# A nanobody against a spider mite cystatin

The starting design is a 123-residue nanobody set against a cystatin domain-containing protein from spider mites (Tetranychidae). All structures and effects described here are a structural model's predictions, plausible but unchecked by experiment.

Target: MKLILVIAVCLIGASHQFRFGGWQTSDANSETIKDLAQVATEHRNSQINSLYYRTLVEIKSAKQQVVNGMKYELTLVLADTNCAKQDAGAKLCPVGQGAAKEECVYTIWVESTKEEPAVTSSSCTDL

Starting nanobody: QVQLQESGGGLVQAGSSLRLACAATGSTSGIQVMGWYRQAPGKQRGMVAIINIEGGADYADSVKGRFTISRDNAKNTVYLQMNSLKPEDTATYYCHALVLIKVGGRLRIDDYWGQGTQVTVSS

The two are predicted to dock like this:
Amino acid sequence: MKLILVIAVCLIGASHQFRFGGWQTSDANSETIKDLAQVATEHRNSQINSLYYRTLVEIKSAKQQVVNGMKYELTLVLADTNCAKQDAGAKLCPVGQGAAKEECVYTIWVESTKEEPAVTSSSCTDL
Amino acid sequence: QVQLQESGGGLVQAGSSLRLACAATGSTSGIQVMGWYRQAPGKQRGMVAIINIEGGADYADSVKGRFTISRDNAKNTVYLQMNSLKPEDTATYYCHALVLIKVGGRLRIDDYWGQGTQVTVSS
């Protein structure tokens, strides 16, 4: 770890960059990543067997890869809320103290010629 | 709205080089990927090379090692350096931009295309 940090930090922009599988780190605070994280959050709510909305509380990391468009890998923290999924304000529902949380890794493909981003994989683990 | 303007095509001998440029104007902030596609008569349009803002690139197998895509973010311009050109590289080359936009709270993917520039490689 220590040796890797000393070497790799100096060399990111040239022949010394480390790229695993063609993935590049993205700014988790960009508008694009925030919008894609919400796509993942809506997908999660469509998959879980709960009447209550689970909301996005953190984007831990984001990566992107150029492949016939763009693939994104997002690591997200979602938390339970007490708002029903059907409620008009569910997306704005606050997270209560002690709410159960999960970490989800989502892959989303922004594919040329498609109309909307597609979730291609997801994996969630209770925190 | 994104407008794409290609330049740099032409007629060259096999083994020669050309450099294509594509300048993007208009509402460019949502562009995720730009690149080049080509279409020869009687064939489907196919990807040649694509690049994102951070410089990550992908290439068709048929051009790897010969073509290089690059991007000047300050000019919103992508370039395709085409070396060791072959007659089978003859095609109309189209610039493409893939854009994410938010419409009515939903993300939409828009594709924009240039008018095309002809590359002809004679034997």

Residues are numbered sequentially along each chain, without an antibody numbering scheme. The nanobody's CDR1 and CDR2 lie over the target's strands near V66, M70 and Y72. Its CDR3 reaches from the target's helix, at D35 and L36, across strand residue V110 to the loop running from E111 to P117.

Each variant is made from the running best and compared with it.

## CDR2 and CDR3 on the strands and neighboring loop

The first variant is N52L. In CDR2, N52 hydrogen-bonds to target Q24 and rests against target V66 and M70. Computed binding goes down sharply. The model finds no reliable pose, so any explanation is tentative, but a greasy, branched leucine may fit poorly where a flat amide sat.

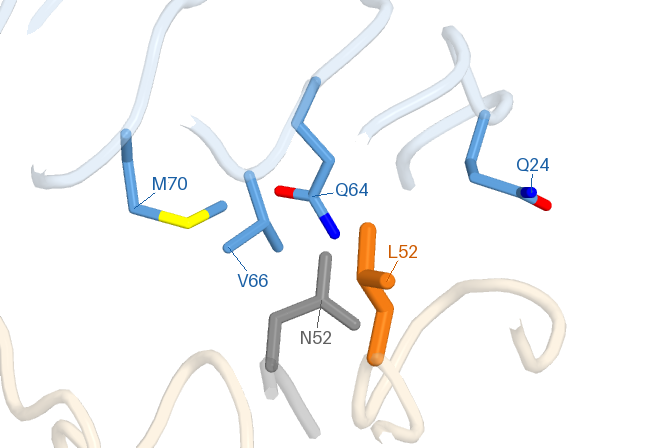
N52L near target Q24, Q64, V66 and M70, with the old side chain in gray, the new one in orange and target residues in blue. Only one of the repeated predictions is pictured each time, with dashes for its possible hydrogen bonds; the discussion ignores those that don't recur across predictions.

I109K replaces a CDR3 isoleucine that nestles against target V110 and K114 through P117, with a backbone hydrogen bond to E115. The result is a large drop in computed binding. Lysine keeps that bond and the V110 contact, but turns toward target E111 and S112 and gives up the packing along K114 to P117. Binder L98 also loses touch with target S112. Despite the glutamates nearby, this spot seems to need a compact hydrophobic shape.

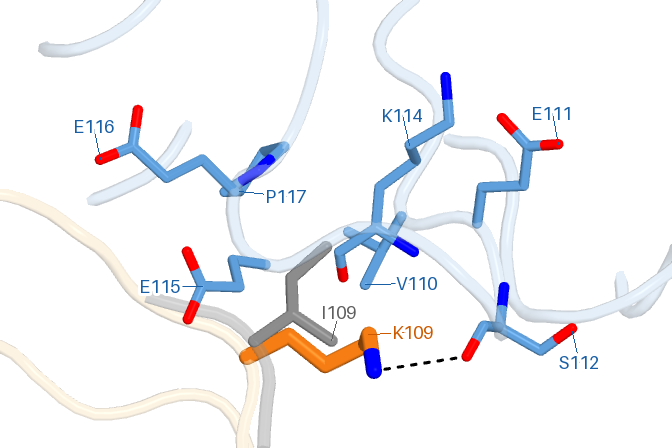
I109K with target V110 to S112 and K114 to P117.

D111N alters an aspartate that hydrogen-bonds to target S112 and the backbone of target T113. Computed binding goes up, and this variant becomes the running best. Asparagine leans on S112 and bonds to its backbone, while binder E54 gains a hydrogen bond to target Q64. Unlike a carboxylate, the amide can donate hydrogen bonds, and shedding a negative charge probably helps beside a glutamate-rich loop.

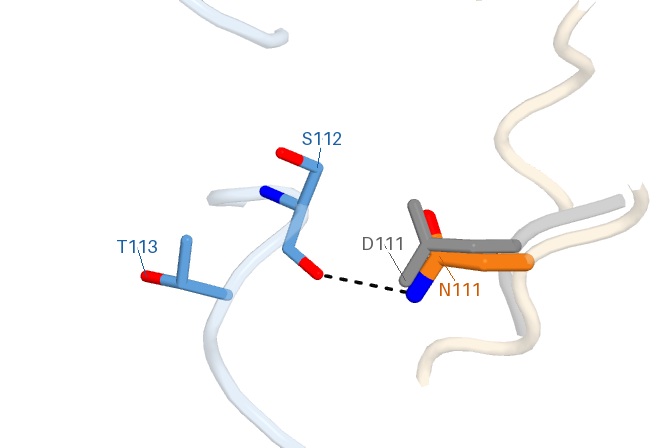
D111N beside target S112 and T113.

Next is L100K, at a CDR3 leucine that lies against target V110. Computed binding goes down steeply, and no convincing pose emerges. A charged group is probably costly to bury against valine.

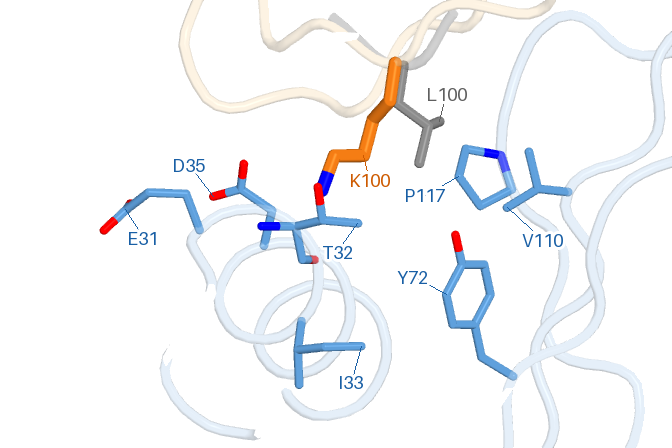
L100K laid onto the earlier design's pose, near target T32, D35, Y72, V110 and P117.

## CDR1 and CDR2 around target Q24 and the strands

G56S adds a side chain to a CDR2 glycine that only grazes target Q24 and V66. Computed binding holds about level, so glycine stays. Serine hydrogen-bonds to Q24 as binder N52 lets go of it, which looks like an even trade. New contacts from binder V33 to target G69 and from binder Y37 to target S112 bring no clear benefit.

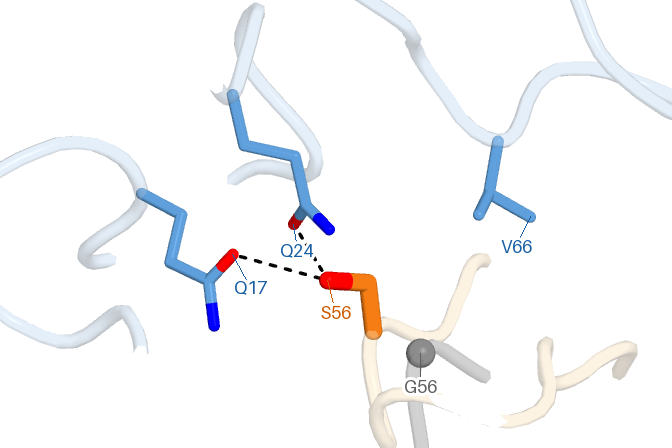
G56S near target Q17, Q24 and V66.

G56L puts something larger at the same lightly touching position. There is little change in computed binding, and the running best stands. Leucine settles against target V66, and binder Y37 and N111 gain hydrogen bonds to the target's loop, while N52 again loses its bond to Q24. Position 56 appears to have room for polar or greasy side chains without rewarding either.

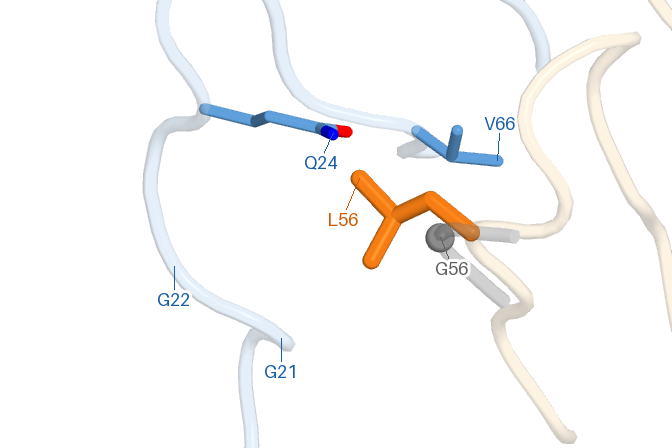
G56L near target G21, G22, Q24 and V66.

In CDR1, Q32W replaces a glutamine that hydrogen-bonds to target Y72 in the running best. Computed binding goes down by a wide margin, with no trustworthy pose to inspect. The rigid indole is likely too bulky to stand in for a slender, flexible amide.

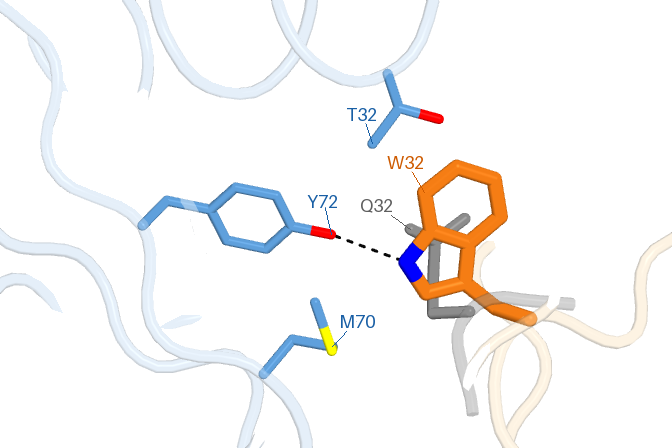
Binder Q32W with target T32, M70 and Y72.

N52Y returns to the asparagine that touches target Q24, V66 and M70. A steep fall in computed binding follows, and the model cannot place the nanobody with confidence. Tyrosine can still form hydrogen bonds, so its size and shape are the likelier problem.

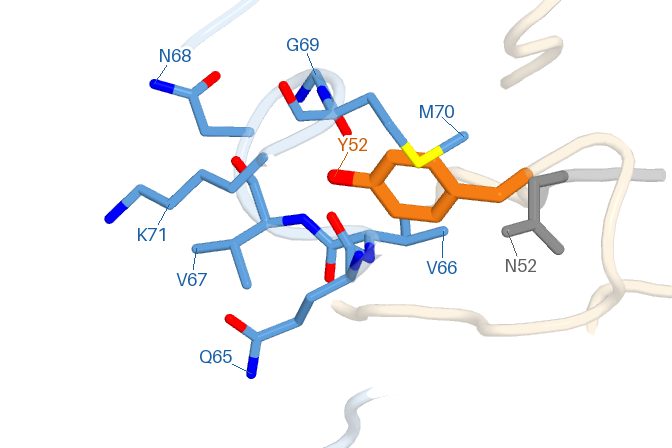
N52Y laid onto the earlier design's pose, beside target Q65 to K71.

## CDR3 against target V110 and the helix

L100G strips away the side chain that covers target V110. Computed binding goes far down, and the pose becomes uncertain. Glycine brings no charge, so taken with L100K, this suggests that leucine's hydrophobic bulk is itself needed. Glycine may also loosen CDR3.

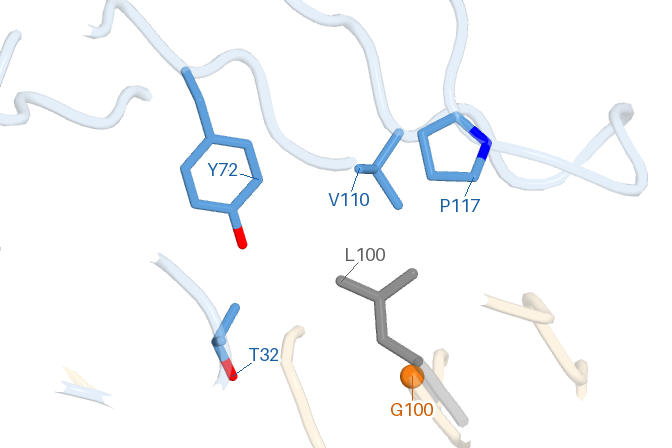
L100G laid onto the earlier design's pose, near target T32, Y72, V110 and P117.

L107F enlarges a leucine tucked between the target's helix (D35, L36 and V39) and its P117. This sends computed binding down sharply. Phenylalanine keeps the other contacts but misses L36. Nearby, binder L100 picks up target P117 and binder L98 comes off target V110. The flat ring apparently cannot sit as leucine does, and disturbs its neighbors.

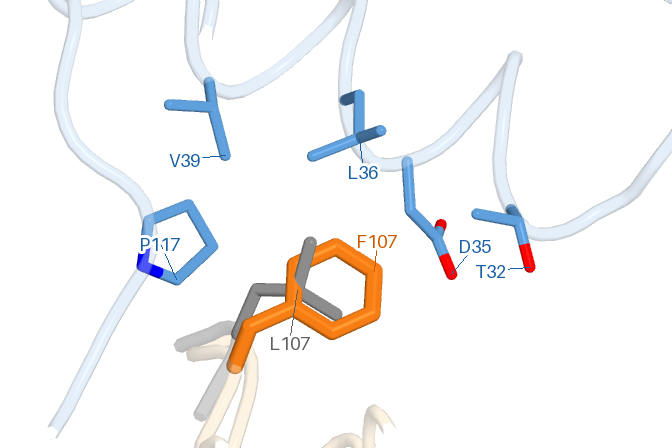
L107F among target T32, D35, L36, V39 and P117.

## Across the interface, from target V66 to D35

N52L is tried again, now with D111N in place and N52 still touching target Q24, V66 and M70. Once more, computed binding goes down a long way. This time there is a pose, though a shifted one, in which leucine meets target Q64, V66 and M70 and has no bond to Q24. The G56 variants lose that bond at little cost, so asparagine's small size and fit probably matter too.

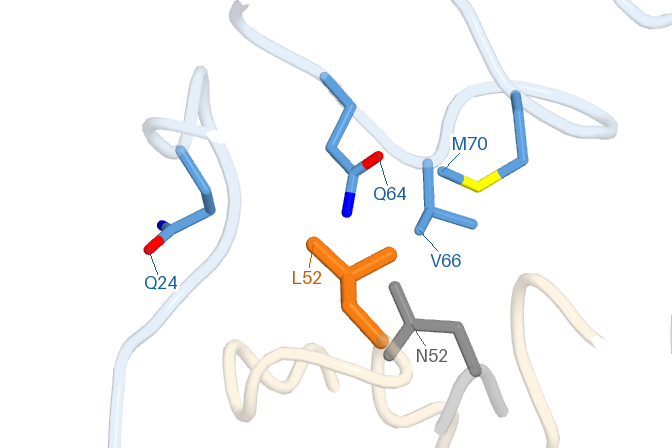
N52L in the D111N background, with target Q24, Q64, V66 and M70.

K102L replaces a CDR3 lysine that lies along target D35 and forms a salt bridge with it. Computed binding barely moves, and lysine is retained. Leucine makes no lasting contact with the target. Binder V33 gains target G69, and binder N111 moves its backbone bonding from target S112 to T113 and K114. The salt bridge seems dispensable, perhaps because water competes for both charges.

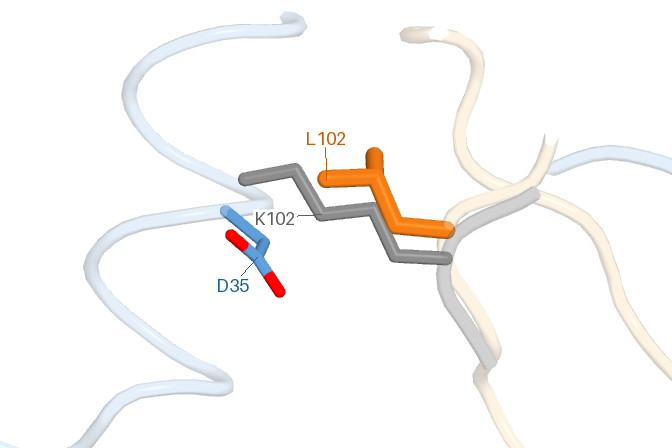
K102L near target D35.

With L98K, the change falls on a leucine pressed against target V110 and S112. Computed binding goes down heavily, and the model offers no dependable pose. As at position 100, the likely cause is a charge forced into the hydrophobic cover over V110.

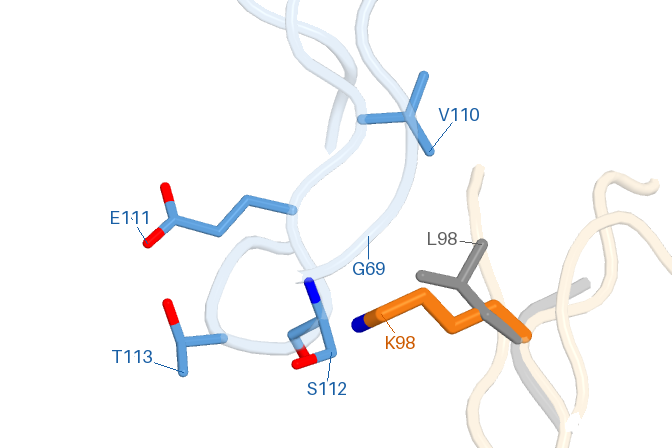
L98K laid onto the earlier design's pose, near target G69 and V110 to T113.

K102H is another replacement for the lysine paired with target D35. It leaves computed binding about where it was and is not carried forward. Histidine hydrogen-bonds to D35. With lysine, leucine and histidine all faring alike, this position appears permissive.

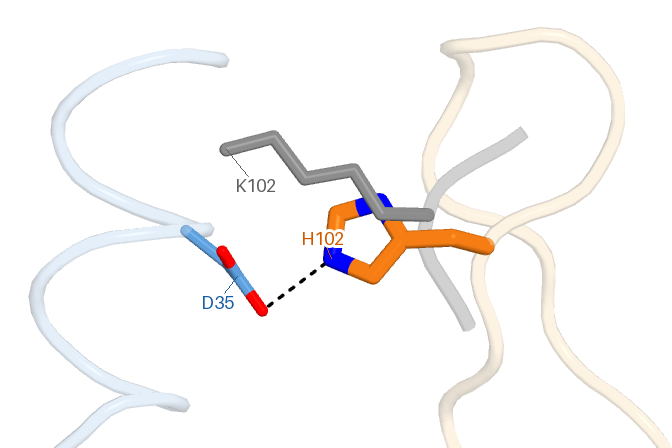
K102H beside target D35.

## The target's Q24 edge and E115 loop

E54L replaces a CDR2 glutamate that hydrogen-bonds to target Q64. Up goes computed binding, and this variant takes over as the running best. Leucine lies against both Q24 and Q64 on the target, and its backbone hydrogen-bonds to Q24. Glutamine side chains have nonpolar stems, and covering these is plausibly worth more than holding a charged glutamate there for one hydrogen bond.

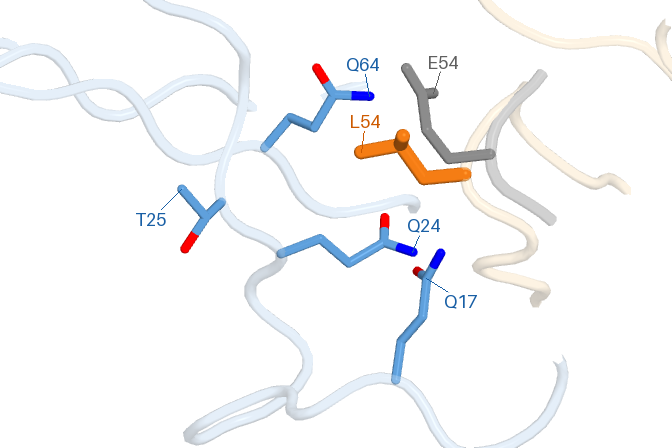
E54L among target Q17, Q24, T25 and Q64.

I109F revisits the isoleucine seated against target V110 and K114 through P117. Computed binding goes down dramatically. Phenylalanine keeps V110, E115, P117 and the backbone bond, but loses K114 and E116. Binder L98, L100 and L107 each lose a contact, and gains at binder Y37, I50 and D58 do not compensate. The ring seems to pry the CDR3 cluster off the target. As with lysine, a longer side chain fits badly, even when it is hydrophobic.

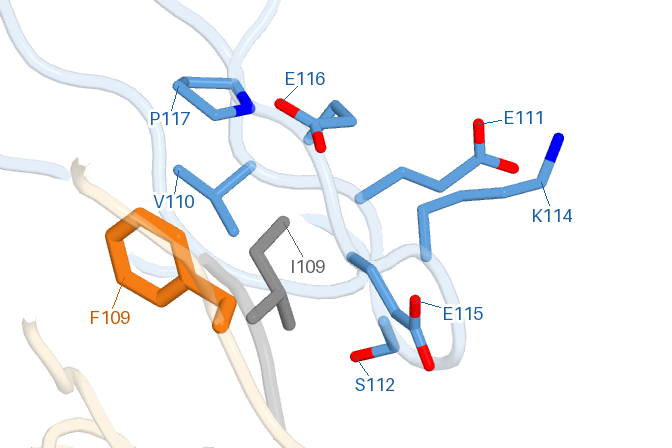
I109F with target V110 to S112 and K114 to P117.

## CDR1 over target M70 and Y72

V33T puts a hydroxyl in place of one methyl on a valine that touches target M70. Computed binding is essentially unchanged, so valine remains. Threonine makes the same contact, probably because the two share a small, branched shape.

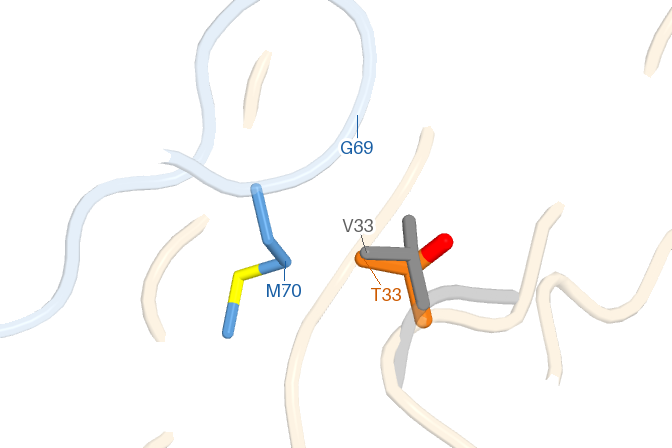
V33T beside target G69 and M70.

Q32Y replaces the binder glutamine that here hydrogen-bonds to both target T32 and Y72. Computed binding takes a large step down. Tyrosine bonds to T32 and rests against it, but loses Y72. Together with Q32W, this suggests that an aromatic ring cannot match glutamine's fit between helix and strand.

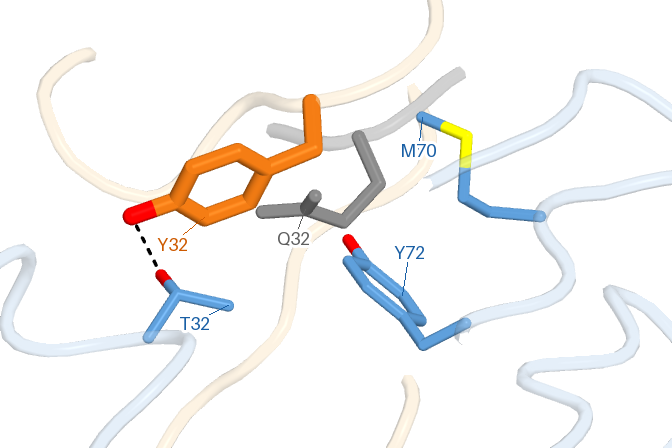
Binder Q32Y with target T32, M70 and Y72.

## What this target wants

The best design overall is E54L/D111N. Its computed binding is far above that of the starting design, and the model is confident in its interface.

Final nanobody: QVQLQESGGGLVQAGSSLRLACAATGSTSGIQVMGWYRQAPGKQRGMVAIINILGGADYADSVKGRFTISRDNAKNTVYLQMNSLKPEDTATYYCHALVLIKVGGRLRIDNYWGQGTQVTVSS

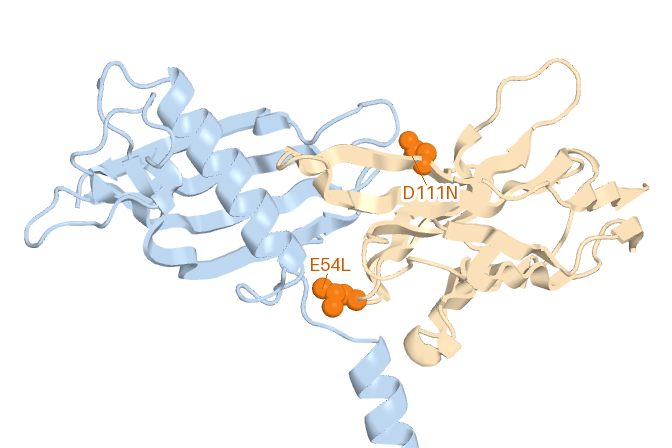
The final complex, with the target in pale blue, the nanobody in pale orange and the side chains at E54L/D111N as orange spheres.

The predictions favor an aliphatic CDR3 core. Binder L98, L100 and I109 cover target V110, I109 also lines the loop from K114 to P117, and L107 fits between that loop and the helix. Shape counts as much as hydrophobicity. Avoid lysine at 98, 100 and 109, glycine at 100, and phenylalanine at 107 and 109.

They also favor amides at three binder positions. Q32 bridges target T32 and Y72, and N52 sits among target Q24, V66 and M70. Aromatic rings do badly at both, as does leucine at 52. N111 suits the loop at target S112 better than aspartate does. At binder position 54, leucine against target Q24 and Q64 is preferred to glutamate, so both gains come from removing a negative charge.

Binder positions 33, 56 and 102 accept the replacements tried with little change in computed binding. Binder I50, R106 and R108 also touch the target but are untested. The predictions favor keeping the snug aliphatic core and its flanking amides intact, with neutral side chains at 54 and 111.